# Side-chain replacements in a minibinder against a CGNR zinc finger protein

The target is a zinc finger CGNR domain-containing protein from Microlunatus, or possibly one domain of it.

Target sequence: MTVQPGGRSPAPPHLAPLQDLLNTVNLESGEDELAPASFAAWAGARGVDDADEADRVRLQVFREALRDWVGTHDEQVPAGVAAGIAAARLRVAVDGGRLRTTSRTAFGRLVAELVEGVRTAQRDDGWSRLKICDRGSCRWAFYDHSRNNSSRWCASSICGAREKSRRAYRRRSHPDAGGAPVEHERSARVDP

Starting binder sequence: SDELIEELERVRARIRRLAEALRYLEKNPGSSDNDPFIAIVIDLLRSATAEYQRLLAEIMRSR

The predicted pose of the binder on its target:
Amino acid sequence: MTVQPGGRSPAPPHLAPLQDLLNTVNLESGEDELAPASFAAWAGARGVDDADEADRVRLQVFREALRDWVGTHDEQVPAGVAAGIAAARLRVAVDGGRLRTTSRTAFGRLVAELVEGVRTAQRDDGWSRLKICDRGSCRWAFYDHSRNNSSRWCASSICGAREKSRRAYRRRSHPDAGGAPVEHERSARVDP
Amino acid sequence: SDELIEELERVRARIRRLAEALRYLEKNPGSSDNDPFIAIVIDLLRSATAEYQRLLAEIMRSR
């Protein structure tokens, strides 16, 4: 069971590799576990010691293609995801008494487990439950454990509450300086 | 509208990161074929740019 950022709801073990990959980047801050300074440790923890800078960049790109797919769950696998899977050159290999999906490429070995997990989730109806938070400034990946598969936010008590609080905080009129609570309003590039 | 501006900033940052990835991939040829991730990142940029334009238009309408 992998710990997710901010205690976000973890996916079942077969989808954890995808959730982990999606959550390697904080899209608010820009901090990224796949950045050059941290990538080797991240890949090494997954048994891949031979990935190079091209593999790192390819994985960043693939991560974002996967984020878009998870955000929509399109019935057709998006062309970018299909192309990335083809580029991974996945194959089945014999490993003692087990068959394993792997690749001769470092990129492929980094993504083999997550591809197998998606295949499993598509069979067991869990695929649609791995979601991207609907709050535009968040976009963390989370697993929807709700009964009716209706969660929109990765931590409804946090992201949902922030949306409700934002609406309640805004006075009906927006001109008066009702003590802006957050400075990220950036004065919103005010028009003339 | 603050939410729309935050989304716009996020999409702009996404475009910047994708553009960096594209520049890297174009400068560092891989195998004898074009790197397939070049096409992937171009598609992602096209989509992100369209999203940026939609958000900007929505912000302009709210003025």
């Amino acid at each position: 069971m992998t710990v997710q950022p901010g205690g976000r709801s973890p996916a079942p073990p077969h989808l954890a590799p995808l959730q982990d990959l999606l959550n390697t980047v904080n899209l608010e801050s820009g901090e990224d576990e796949l950045a050059p300074a941290s990538f080797a440790a991240w890949a090494g923890a997954r048994g891949v010691d031979d990935a190079d800078e091209a593999d790192r960049v390819r994985l960043q790109v693939f991560r974002e293609a996967l984020r878009d797919w998870v955000g929509t769950h399109d019935e057709q696998v998006p062309a970018g995801v299909a192309a990335g899977i083809a580029a991974a050159r996945l194959r089945v290999a014999v490993d003692g008494g087990r068959l394993r999906t792997t690749s001769r490429t470092a990129f492929g070995r980094l993504v083999a487990e997550l591809v197998e997990g998606v295949r499993t989730a598509q069979r067991d109806d869990g695929w649609s439950r791995l979601k991207i938070c609907d709050r535009g400034s968040c976009r963390w990946a989370f697993y929807d454990h709700s009964r009716n598969n209706s969660s929109r936010w990765c931590a409804s008590s946090i992201c949902g509450a922030r949306e409700k609080s934002r609406r309640a905080y805004r006075r009906r009129s927006h001109p008066d300086a009702g003590g802006a609570p957050v400075e990220h309003e950036r004065s919103a590039r005010v028009d003339p | 509208s603050d939410e729309l501006i935050e989304e716009l900033e996020r999409v702009r940052a996404r475009i910047r990161r994708l553009a960096e990835a594209l520049r890297y991939l174009e400068k560092n040829p891989g195998s004898s074929d074009n790197d397939p991730f070049i096409a992937i990142v171009i598609d992602l940029l096209r989509s992100a740019t369209a999203e940026y334009q939609r958000l900007l238009a929505e912000i302009m309408r709210s003025r």

All structures and binding effects described here are computed predictions that have not been tested by experiment.

## 1. Mutant D35S

D35, in the binder's second helix, forms a salt bridge with target R58. Replacing it with serine is predicted to be harmless, and the starting design remains the incumbent. S35 makes no lasting contact, but binder S32 and N34 now hydrogen-bond to R58, which may compensate. Binder P36 also meets target A83, while binder F37 loses target V61.

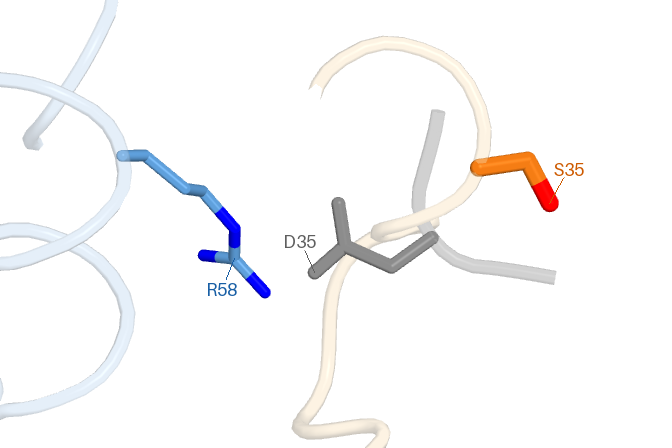
D35S beside target R58, with the old side chain in gray, the new one in orange and target residues in blue. Only one of the repeated predictions is pictured each time, with dashes for its possible hydrogen bonds; a bond that most other predictions lack is treated as absent in the text.

## 2. Mutant R63N

The binder's terminal R63 has no steady partner on the target. The calculation is indifferent to asparagine here, so the incumbent stands. N63 is equally unengaged, suggesting that this side chain matters little; elsewhere, binder R10 loses contact with target S137.

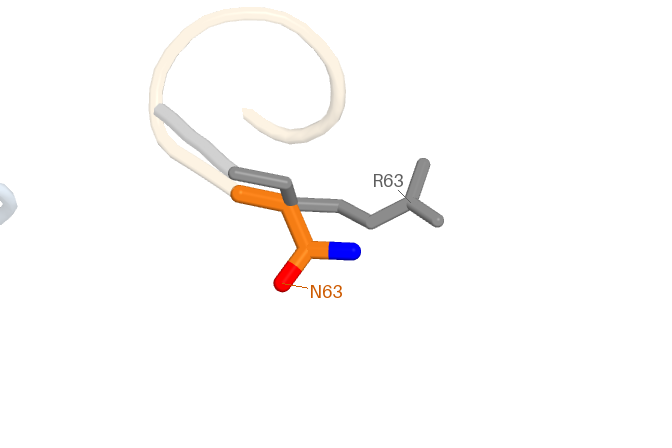
R63N with the old binder laid onto the new pose and no target residue near enough to draw.

## 3. Mutant S1T

At the binder's other end, S1 also lacks a consistent contact. The threonine mutant ranks level with the incumbent and is not kept. T1 reaches target Y169, but a small contact from a probably mobile terminus seems to count for little.

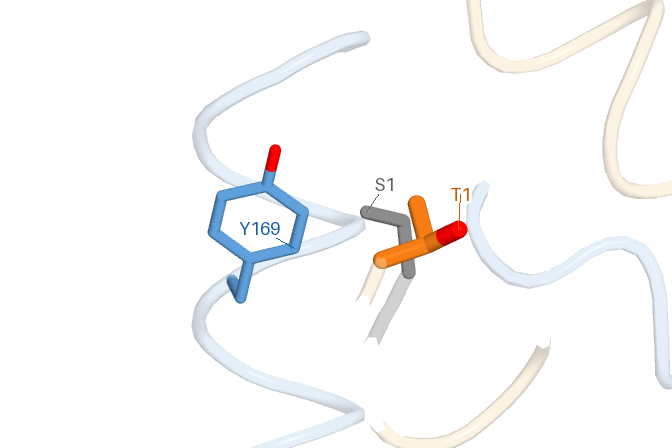
S1T and target Y169, with the old binder laid onto the new pose.

## 4. Mutant P36I

P36, early in the binder's second helix, only grazes target A87. With isoleucine in its place, the design comes out ahead in the prediction and becomes the incumbent.

I36 rests against target A83. Nearby, binder D33 gains salt bridges to target R58 and R89, and binder N34 hydrogen-bonds to R58, while binder D35 loses its bridge. The benefit plausibly combines better nonpolar coverage of an alanine patch with a backbone freed from proline's constraint, letting the polar neighbors rearrange.

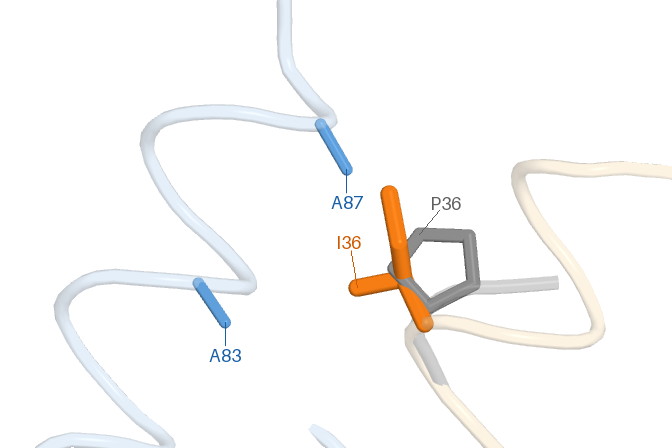
P36I with target A83 and A87.

## 5. Mutant E6A

In the binder's first helix, E6 pairs with target R162. Alanine is expected neither to help nor to hurt, and the incumbent is retained. A6 merely brushes target S137. The lost salt bridge appears dispensable, perhaps because exposed ion pairs compete with water.

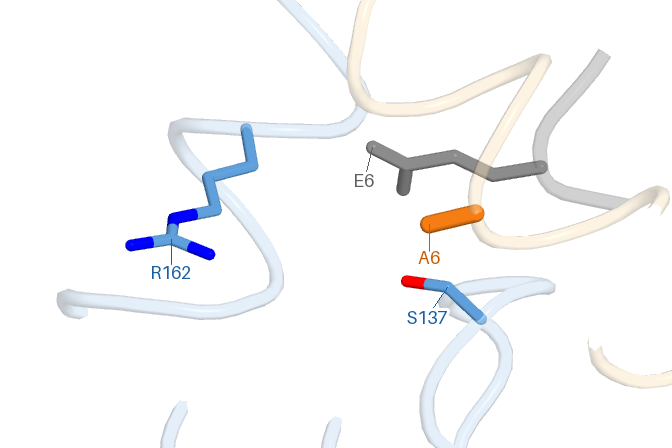
E6A with target S137 and R162.

## 6. Mutant E6W

Tryptophan now replaces the same binder glutamate, the partner of target R162. The predicted ranking again holds steady, leaving E6 in place. W6 lies against target S137, and binder E3 gains contact with target R135. Since small, bulky and acidic residues fare alike, this position seems permissive.

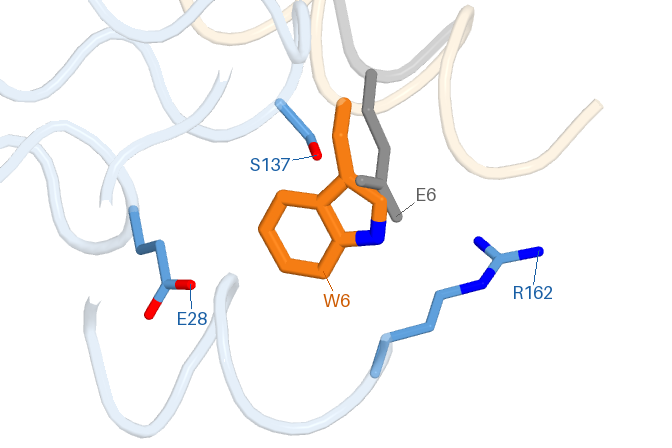
E6W with target E28, S137 and R162.

## 7. Mutant F37W

F37, on the binder's second helix, sits among target R58, V61, G84, A87 and F107. Enlarging it to tryptophan is predicted to be harmless but offers no advance, so phenylalanine stays. W37 keeps these neighbors and adds target F62, while binder D33 loses its bridge to R58. This largely hydrophobic pocket apparently accommodates either aromatic side chain.

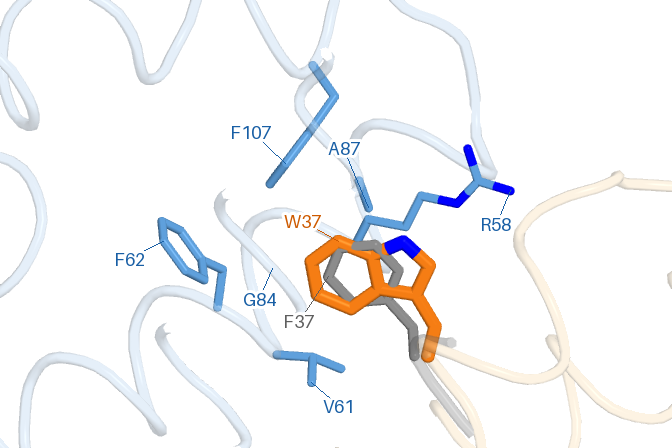
F37W with target R58, V61, F62, G84, A87 and F107.

## 8. Mutant E6A, A13K, R14T, V41A

In the binder's first helix, E6 pairs with target R162, A13 has no regular contact, and R14 bridges target E64 and D68 while lying near the like-charged R67. In the second helix, V41 touches target V61. The combination is favored by the calculation, and all four replacements pass into the new incumbent.

K13 hydrogen-bonds to the backbone of target E28 and leans on S29. A6 and T14 only skim target S137 and L27, respectively. A41 still touches V61, now joined by binder L44, while binder D33 loses its bridge to target R58.

A new loop contact, relief of charge repulsion and a closer helix fit could each outweigh the lost salt bridges. None can be credited individually, although E6A alone was neutral in the prediction.

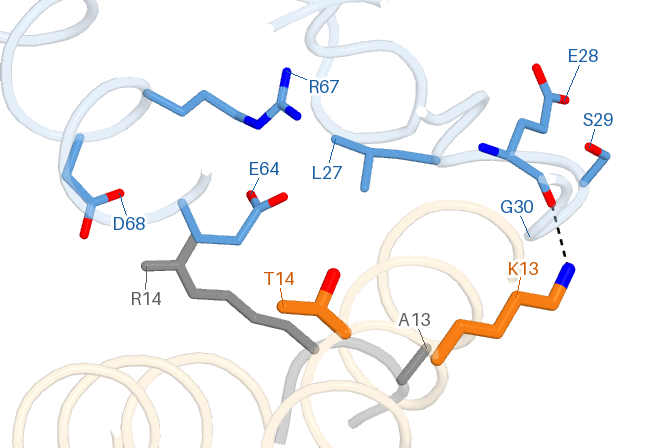
R14T and A13K with target L27, E28, S29, G30, E64, R67 and D68.

## 9. Mutant S31D

S31, in the loop between the binder's helices, hydrogen-bonds to target R58. Aspartate leaves the predicted standing essentially unchanged and is not adopted. D31 forms a salt bridge with R58, and binder D33 regains its own. The arginine already had polar partners, which may explain why extra charge adds little.

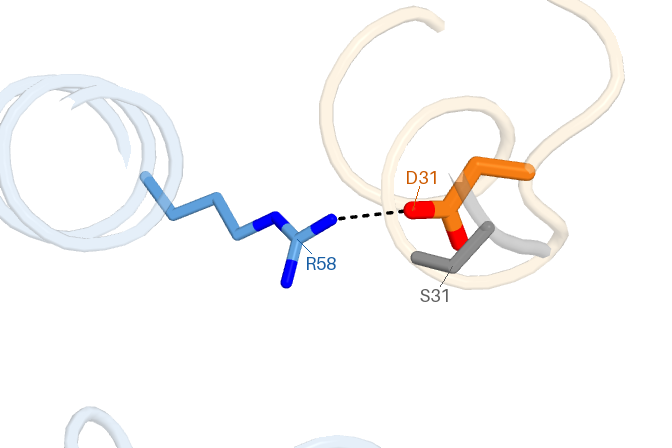
S31D with target R58.

## 10. Mutant I5Y, K13N, A21K, D35R

Binder I5 and D35 have no stable target contacts in the incumbent. K13 engages target E28 and S29, and A21, further along the first helix, lightly touches target V57 and V61. This mutant comes out neither ahead nor behind in the prediction and is set aside.

Y5, N13 and R35 find no steady partners. K21 lies along target V57, Q60 and V61. Binder R17 gains a hydrogen bond to the backbone of target L27 and is no longer near target R63, while binder D33 settles against target R58. These gains may offset the lost lysine contacts.

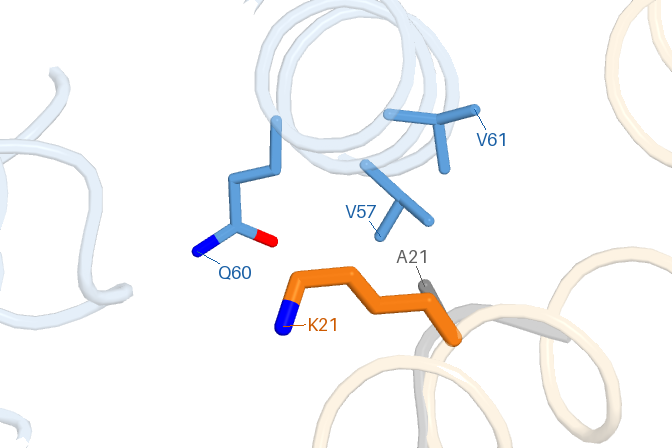
A21K with target V57, Q60 and V61.

## 11. Mutant L18S, L25R, E58K, R61L

In the binder's first helix, L18 grazes target E64 and L25 contacts target V57. Late in the second helix, binder E58 bridges target R166 and R170, and binder R61 lies against target H174 with a backbone hydrogen bond. The mutant ranks far lower in the prediction, and the incumbent is kept.

No reliable binding arrangement emerges, so explanations are tentative. K58 would put a positive charge beside arginines, R25 would bring charge to a nonpolar contact, and S18 might loosen the binder's core. Their effects cannot be separated from each other or from that of L61.

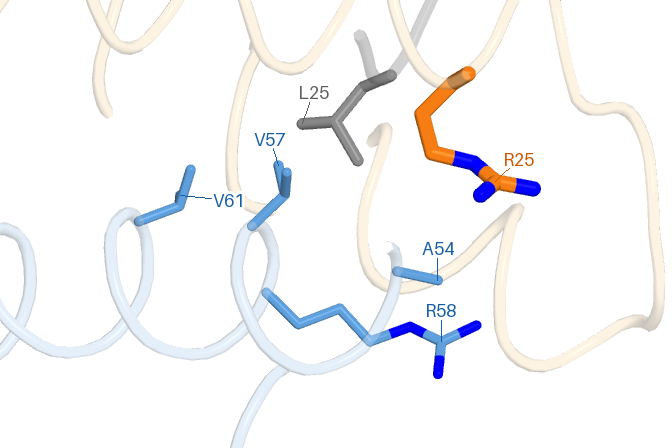
L25R with target A54, V57, R58 and V61.

## 12. Mutant S62A

S62, at the end of the binder's second helix, touches target Y169 and makes a backbone hydrogen bond with it. The calculation has no real preference between serine and alanine, so serine remains. A62 holds no steady contact, implying that this peripheral interaction is expendable.

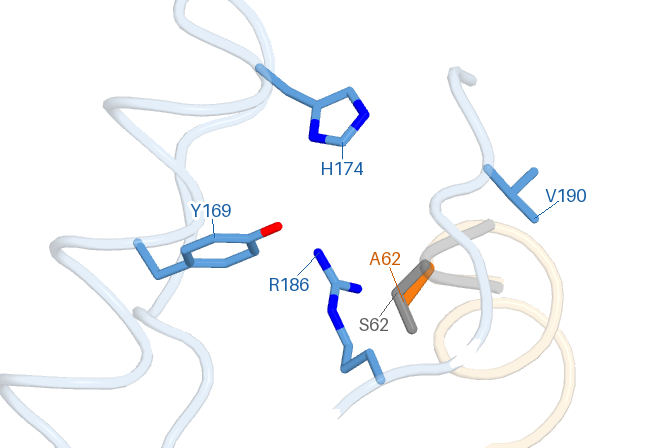
S62A with target Y169, H174, R186 and V190.

## 13. Mutant K13N, R17M, I40M, S62A

Binder K13 contacts target E28 and S29, while binder R17 pairs with target D32 close to the like-charged target R63. On the binder's second helix, I40 meets target V61 and G80, and S62 meets target Y169. Together the replacements are predicted to be harmless, without displacing the incumbent.

The binder shifts on the target. N13 hydrogen-bonds to the backbone of target L27 and E28 and touches G30. M17 lies against target Q60 and E64, M40 adds target F62 and A65, and A62 disengages. Binder I36 loses target A87, and binder F37 and L44 lose target V61. The flexible methionines seem to trade one set of contacts for another.

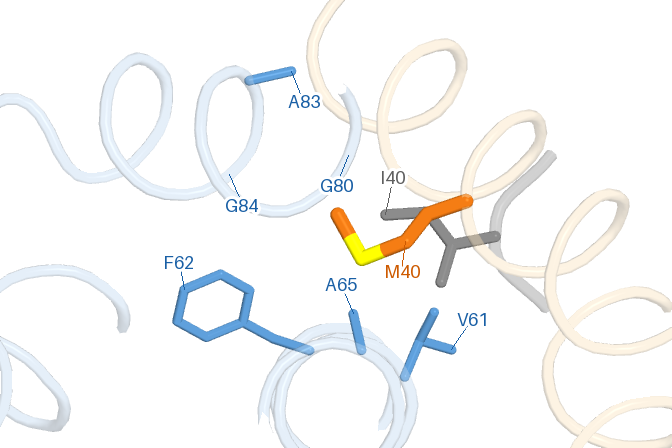
I40M with target V61, F62, A65, G80, A83 and G84.

## 14. Mutant E3Q, L25V, F37L, I40F

Binder E3 bridges target R135 and R162 and hydrogen-bonds to S137. Binder L25 touches target V57, F37 fills the pocket beside target F107, and I40 contacts target V61 and G80. The calculation strongly disfavors the combination, and none of it is carried forward.

The model yields no trustworthy pose. Q3 removes a complementary charge, V25 and L37 shrink hydrophobic contacts, and the rigid ring of F40 may crowd the interface. Any of these could contribute, and none is tested alone.

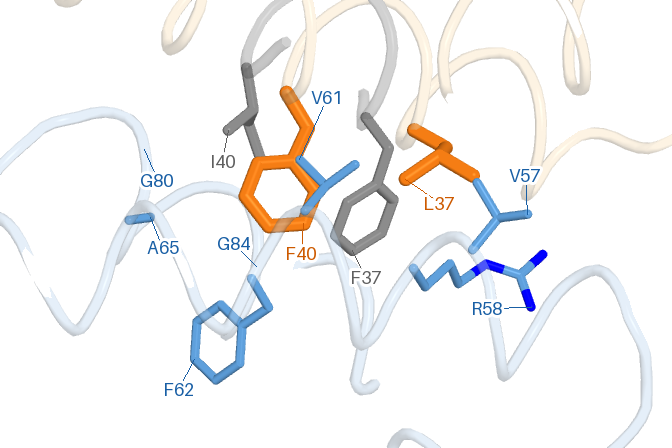
I40F and F37L with target V57, R58, V61, F62, A65, G80 and G84.

## 15. Mutant A41Q

A41, in the binder's second helix, sits against target V61. Glutamine here is expected to hurt greatly, so alanine is retained.

Q41 still touches V61, but binder I36 loses target A87, and binder L44 loses target V61 and A65. Both valine and alanine have been accommodated here, which suggests that the longer, polar side chain wedges the helices apart or buries an amide without a partner.

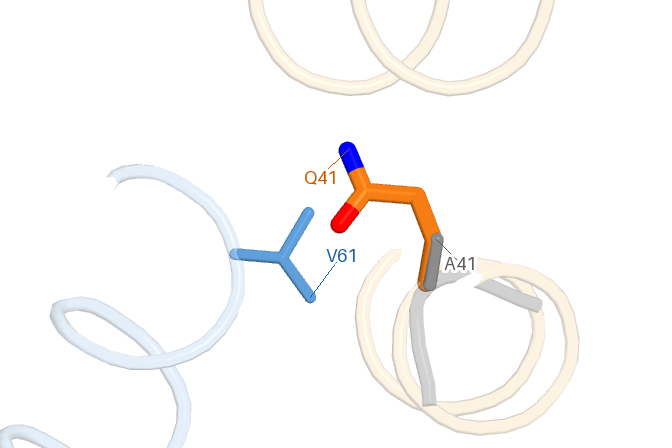
A41Q with target V61.

## The final design and what the target favors

The best design is the incumbent established by mutant 8. It carries E6A, A13K, R14T, P36I and V41A, ranks above the start in the prediction, and has a confidently modeled interface.

Final binder sequence: SDELIAELERVRKTIRRLAEALRYLEKNPGSSDNDIFIAIAIDLLRSATAEYQRLLAEIMRSR

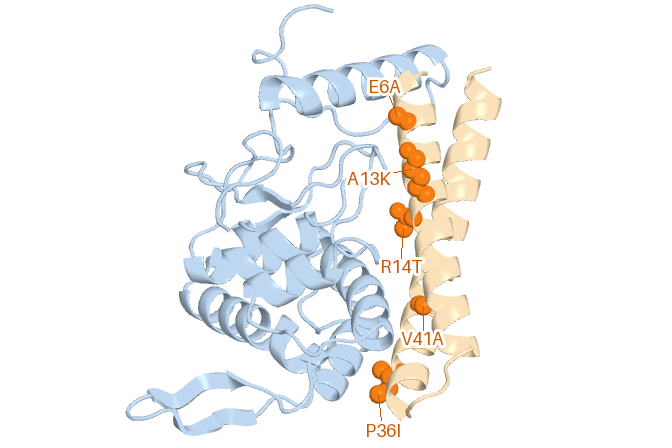
The final complex, with the target in pale blue, the binder in pale orange and side chains that differ from the start as orange spheres.

The predictions favor a hydrophobic center built around target V61 and the patch containing G80, A83, G84, A87 and F107. On the binder, this means isoleucine rather than proline at 36, an aromatic residue at 37, isoleucine or perhaps methionine at 40, a small nonpolar residue at 41 and leucine at 44. Binder Y24 and L25 extend the coverage to target V57.

Around this center, the modeled interface matches target arginines with binder acids: E3 with R135 and R162, E7 and E58 with R166, E58 also with R170, and D33 with R89. Binder S31 and N34 hydrogen-bond to target R58, while binder R10 and K13 hydrogen-bond to target loop backbones. Binder positions 1, 6, 35, 62 and 63 tolerate the replacements tried, and additional peripheral contacts alone bring no predicted gain.

The clearest thing to avoid is glutamine at binder position 41, and by inference other long polar residues there. With less certainty, because the evidence comes from combined replacements, the predictions also argue against removing the negative charge at 3 or 58, replacing the leucine at 25, or reshaping the hydrophobic center with leucine at 37 and phenylalanine at 40.